An arginine on a helix of the citrate lyase acyl carrier protein from Bacillota meets both an aromatic ring and acidic side chains from a 65-residue minibinder. The structures here, and every verdict on whether binding rises, falls or holds, are computed rather than measured.

Target: MEIKKAAVAGTMESSDVYVEIKPASDIAVQIESVVAQQFGEEIERVVRQVLEENGVKGAHVSLNDKGAVECVIRARVETAIRRGEGERDQ

Starting binder: NLSKEDLRFLLELLSKAENSLFGVVYELYRRKGLSPTASDKKGEQMAKKYGSAEAFKKEARKILQ

The two are predicted to dock like this:
Amino acid sequence: MEIKKAAVAGTMESSDVYVEIKPASDIAVQIESVVAQQFGEEIERVVRQVLEENGVKGAHVSLNDKGAVECVIRARVETAIRRGEGERDQ
Amino acid sequence: NLSKEDLRFLLELLSKAENSLFGVVYELYRRKGLSPTASDKKGEQMAKKYGSAEAFKKEARKILQ
């Protein structure tokens, strides 16, 4: 799957995560999180897993996490990927 | 509108572990076959409508009685 345009998903609200994705030739993941010290490695692992599951070979992904549970992180990253691919709301 | 079956599914997910009204609604609609983008919109609409998982639980339990 190819990321064709910049896209965002999520919000900066408490218990949510804000995800930005951009086209790139490589994979880079940048995470800011209120729980980075405790869970930063796990959050990154989840993000990279979602990228791999969707077949993304090139993207720069940035997360700003305000305490989202894992299912929210997965949902917002998956949505950002599909918006960056150009998925329609259907 | 959510069916009674949908409400029971959402209440079950909300009762088990760390929960989010957005997250459980997202999962429901993904299971119904909606795209990630469409499911994200449904989750946001529901979270905005109720404001909290607790407000949703209260209303859903009332409907299911």

That arginine is the target's R76. Its helix also carries C71, V72, A75, E78, T79, R82 and R83, with V69 in the loop before it and E87 through Q90 in the loop after. All substitutions are in the binder, and any residue numbered above 65 is the target's. Each design is compared with the working design, the best so far, beginning with the starting binder.

## Glutamate at 37

Does T37E damage binding to the target?

Result: It does; predicted binding suffers badly. T37, in the binder's third helix, rests against the target's D89. With glutamate, no reliable binding arrangement emerges, plausibly because the two acids repel. We keep threonine.

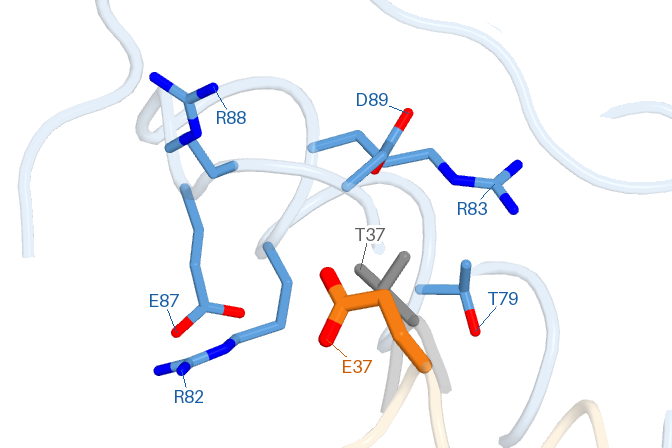
T37E beside target R82, R83, E87 and D89, with the old side chain gray, the new one orange and target residues blue. The close-ups each come from a single predicted structure, whose polar contacts are dashed; some don't hold up in repeat predictions, and the text doesn't count them.

## Isoleucine at 37

Would you expect T37I to help this binder engage the target?

Result: Yes, it is predicted to help. Isoleucine keeps the contact with D89 and also reaches R82, R83 and E87. Charged side chains have hydrocarbon stems, which probably suit this larger, nonpolar neighbor. Although the binder's R30 now sits near the similarly charged R82, I37 enters the working design.

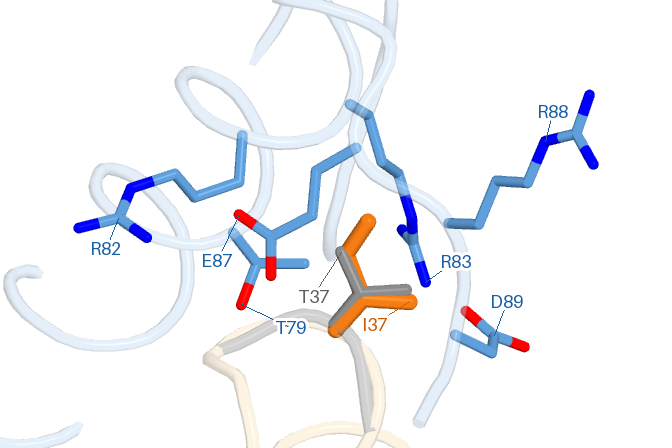
T37I among target R82, R83, E87 and D89.

## Aspartate at 18

Is there any binding benefit from E18D?

Result: Yes, a predicted benefit. In the working design, this loop glutamate grazes V69 and C71, whereas the shorter aspartate grazes only V69. These contacts do not explain the gain. D18 is carried forward.

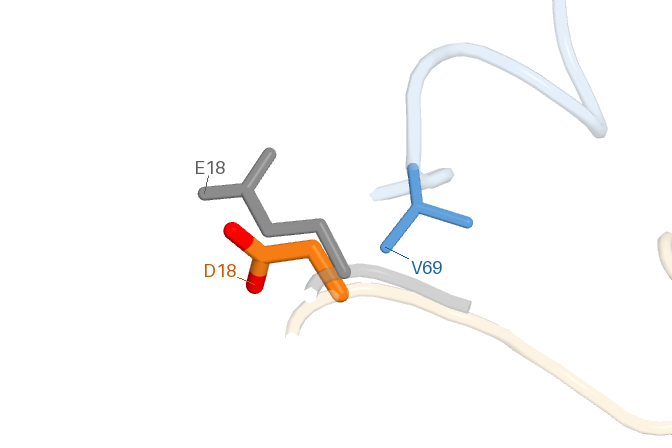
E18D near target V69.

## Alanine at 20

True or false: S20A would cost the binder some of its binding?

Result: False; modelled binding is retained. The loop serine brushes V69 and V72, and alanine adds a faint touch on C71. The hydroxyl seems dispensable, but without a gain, S20 stays.

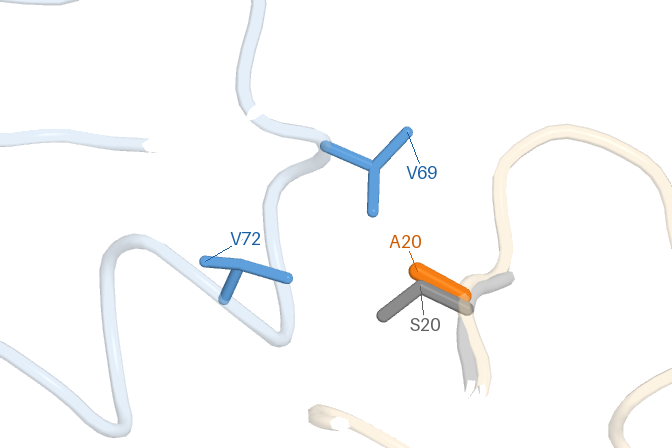
S20A near target V69 and V72.

## Aspartate at 44

Does E44D weaken binding?

Result: It doesn't; computed binding is stable. E44, in the third helix, lies against R76 and forms a salt bridge with it. Aspartate keeps the bridge but loses the packing, and a backbone hydrogen bond from binder A38 to D89 also goes. Charge appears to matter more than length here. We keep E44.

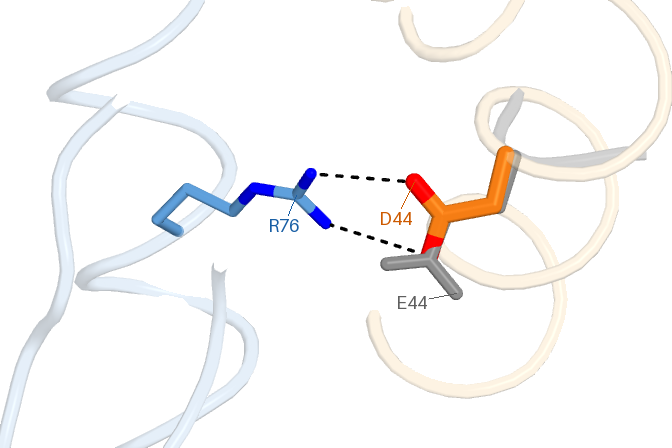
E44D beside target R76.

## Positions 30, 36 and 37

Should R30K, P36Q and I37Y together help engagement?

Result: No, they are expected to hinder it severely. Beforehand, R30 pairs with E78, P36 sits against E78 and R82, and I37 nestles between the target's helix and final loop. The variant cannot be placed with confidence, so we cannot divide the blame. None is kept.

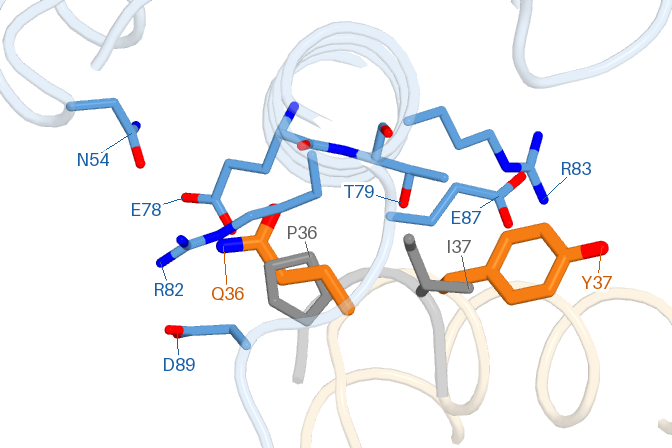
I37Y and P36Q with target E78, T79, R82, R83 and D89.

## Aspartate at 36

Does P36D bring any benefit?

Result: None. It is a major predicted liability. P36, in the third helix, presses against E78 and R82 while its backbone hydrogen-bonds to T79. Aspartate yields no convincing complex, perhaps because it brings negative charge toward E78 and gives up proline's rigid ring. Proline stays.

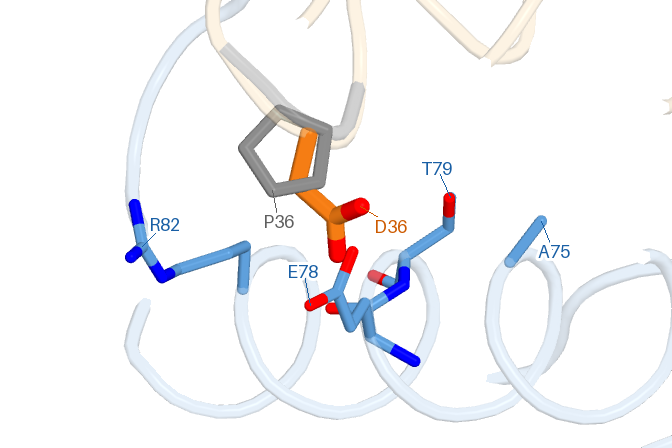
P36D laid onto the earlier design's pose, with target A75, E78, T79 and R82.

## Positions 19, 37 and 44

True or false: N19D, I37G and E44R would cost some binding?

Result: True, much of the predicted binding is lost, and the binder's placement becomes uncertain. Loop residue N19 only skims V69 and C71, but glycine removes the side chain that packs at 37, and arginine at 44 would face the positive R76. Either could hurt, though neither is tested alone. We discard all three.

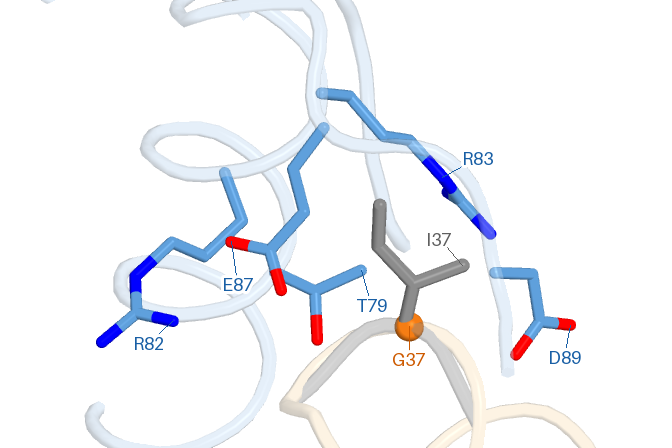
I37G laid onto the earlier design's pose, with target R82, R83, E87 and D89.

## Positions 18, 26 and 44

Do D18E, Y26D and E44D damage binding?

Result: They do; modelled binding falls sharply. Y26, in the second helix, covers A75 and hydrogen-bonds to E78, while the variant has no dependable fit. D18E undoes an earlier gain and E44D alone is neutral. An acid near E78 makes Y26D a suspect, but this design cannot isolate it. Nothing is carried forward.

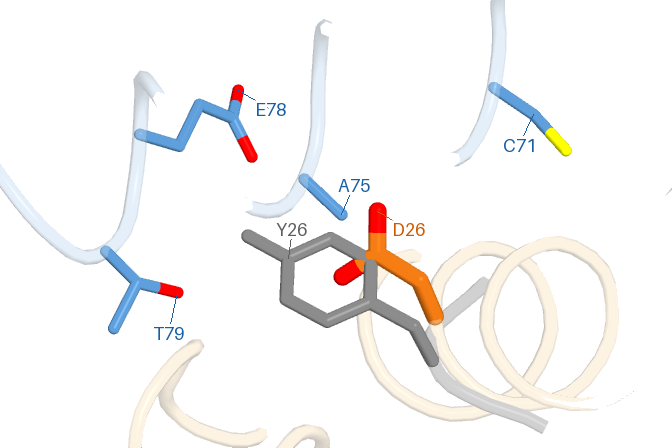
Y26D laid onto the earlier design's pose, with target C71, A75, E78 and T79.

## Glutamate at 30

Would you expect R30E to help the binder engage?

Result: No, it is predicted to hinder engagement. R30, in the second helix, forms a salt bridge with E78 despite lying near R82. Reversing its charge relieves that positive pairing but sets acid against acid at E78, apparently a poor trade. The A38 hydrogen bond to D89 also disappears. R30 stays.

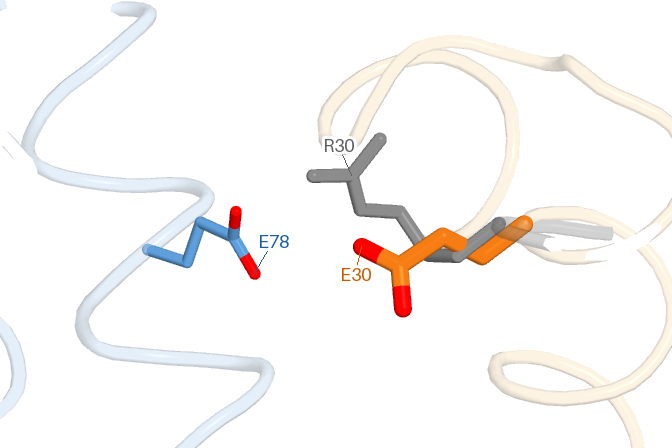
R30E beside target E78.

## Tyrosine at 30

Any binding benefit from R30Y?

Result: None. The computed penalty is large. Tyrosine makes only glancing contact with E78, so the salt bridge goes, as do the hydrogen bonds from Y26 to E78 and from A38 to D89. Disturbing Y26 may be why this neutral ring fares worse than glutamate. We keep arginine.

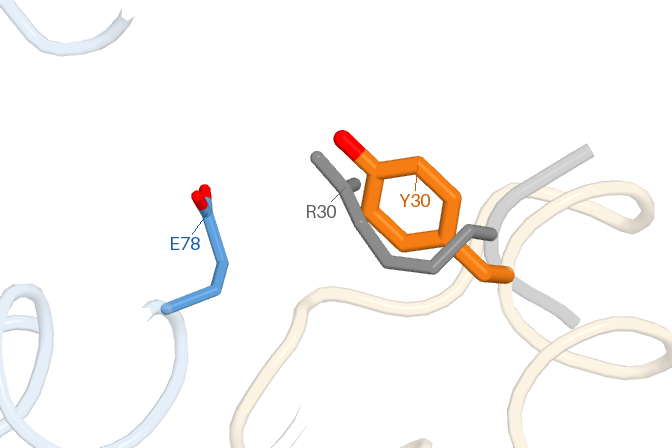
R30Y beside target E78.

## Asparagine at 26

True or false: Y26N would loosen the binder's hold?

Result: True, and the predicted loss is large. No trustworthy complex emerges. Asparagine can form hydrogen bonds, but it is probably too short to cover A75 and reach E78 as tyrosine does. Y26 remains.

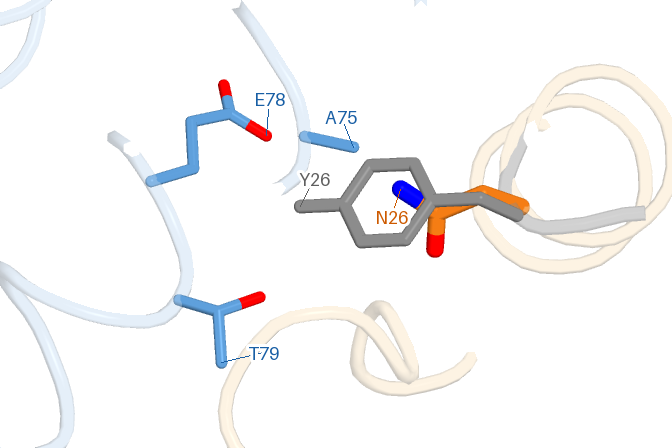
Y26N laid onto the earlier design's pose, with target A75, E78 and T79.

## Aspartate at 26

Does Y26D on its own damage binding?

Result: It does; computed binding suffers greatly, again without a settled arrangement. Repulsion from E78 may contribute, but neutral asparagine fails too, so the likelier common cause is losing tyrosine's ring and reach. The working design is unchanged.

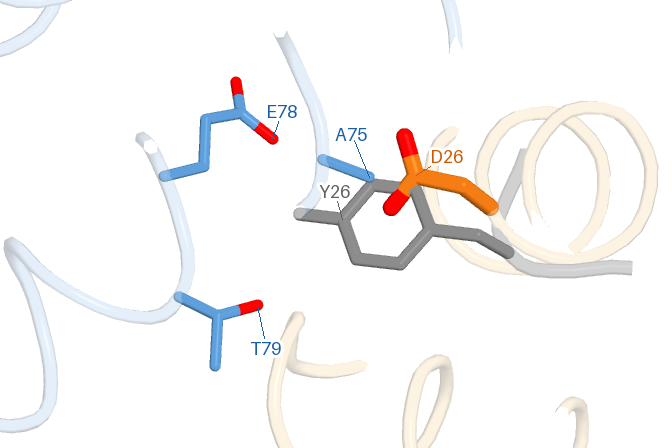
Y26D overlaid on the earlier design's pose, beside target A75, E78 and T79.

## Positions 22, 40 and 41

Would F22W, D40G and K41R improve engagement?

Result: No, they are expected to impair it badly. F22, in the second helix, lies across V72, A75 and R76. In the third, D40 bridges R76 and R83 and hydrogen-bonds to T79, while K41 pairs with D89. The variant finds no clear placement. Losing D40's charge or crowding in a larger ring could explain this, but the effects are entangled. None is kept.

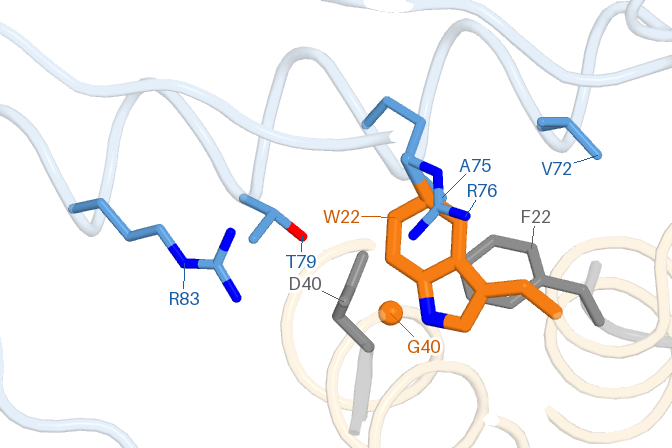
F22W and D40G with target V72, A75, R76, T79 and R83.

## Positions 37, 40 and 43

Is anything gained from I37L, D40E and G43A?

Result: Nothing. These third-helix substitutions are a predicted liability. Leucine trades contact with E87 for T79, E40 keeps aspartate's partners, and position 43 has no lasting target contact either way. Y26 and P36 now lean on T79, but the backbone hydrogen bonds of P36 and A38 vanish, as does E44's packing against R76. Conservative changes may together shift a helix. We set them aside.

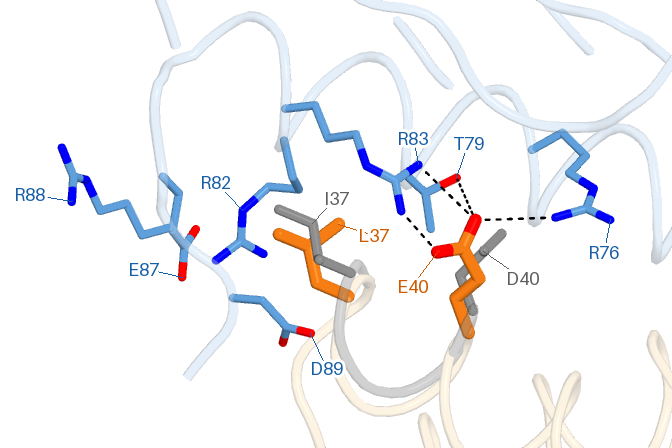
I37L and D40E with target R76, T79, R82, R83, E87 and D89.

## Positions 19, 20 and 44

True or false: N19M, S20A and E44D would sacrifice some binding?

Result: False; the design gains predicted binding. Where asparagine only skims the target, methionine settles against C71, a reasonable nonpolar match. A20 touches lightly, and D44 keeps the salt bridge to R76. Since S20A and E44D are each neutral alone, N19M is the likely source, although cooperation is possible. All three enter the working design.

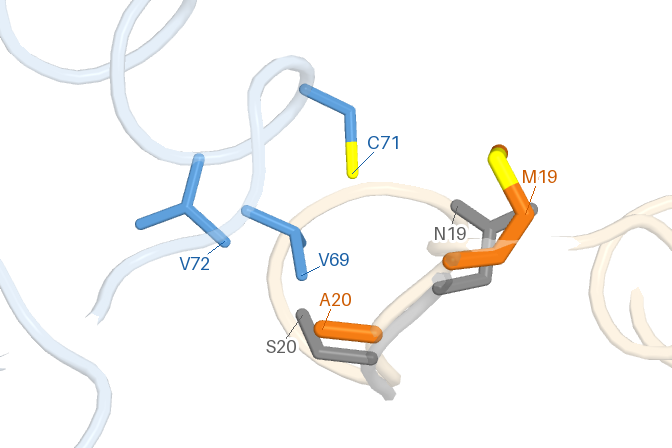
S20A and N19M with target V69, C71 and V72.

## Glutamate at 45

Does Q45E harm binding?

Result: It doesn't; modelled binding is about the same. Neither side chain at this third-helix position makes sustained contact with the target, which probably explains the indifference. Q45 stays.

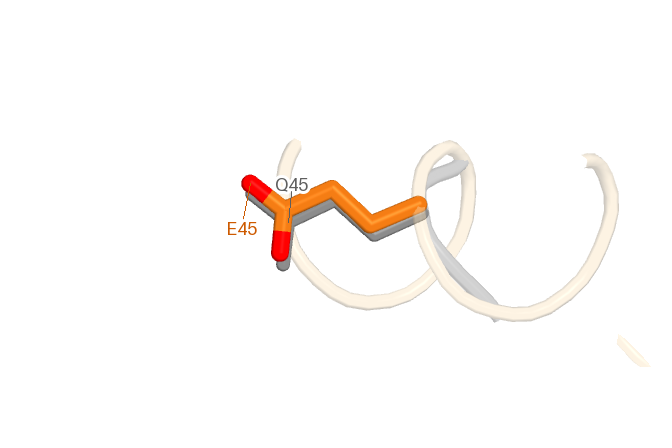
Q45E, with no target residue close enough to be drawn.

## Positions 17, 27 and 34

Would you expect A17P, E27I and L34Y to help?

Result: Yes, they are predicted to help. Loop position 17 still has no steady contact, I27 in the second helix newly brushes C71, and loop residue Y34 grazes Q90 as leucine does. M19 actually loses its packing against C71. The contacts do not account for the gain, and no single substitution can claim it. All three are carried forward.

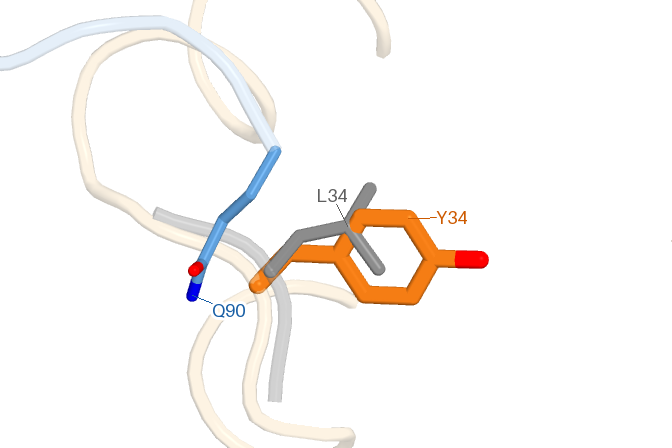
L34Y near target Q90.

## What does this target want?

That last design is the best overall, predicted to bind far better than the start, with a confidently modelled interface. It carries A17P, E18D, N19M, S20A, E27I, L34Y, T37I and E44D.

Final binder: NLSKEDLRFLLELLSKPDMALFGVVYILYRRKGYSPIASDKKGDQMAKKYGSAEAFKKEARKILQ

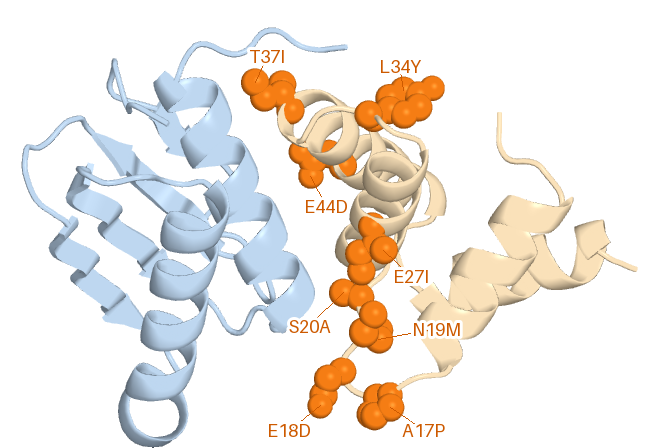
The final complex, with the target pale blue, the binder pale orange and side chains that differ from the start as orange spheres.

The predictions favor an interface carried by the binder's second and third helices. The second supplies F22 over V72, A75 and R76, a tyrosine at 26 that spans A75 and E78, and an arginine at 30 that pairs with E78. The third supplies proline at 36 and a nonpolar isoleucine at 37 among the target's charged side chains. It also matches charges: D40 with R76 and R83, K41 with D89, and either acid at 44 with R76. Support for F22, D40 and K41 rests mainly on their contacts, since none is changed alone. The loop from 17 to 20 is more accommodating.

The predictions disfavor acids at 30, 36 or 37, near the target's E78 and D89, as well as short polar replacements for Y26 and a tyrosine in place of R30. Despite the site's arginines, negative charge is best placed where it faces R76 or R83 and stays clear of the target's own acids.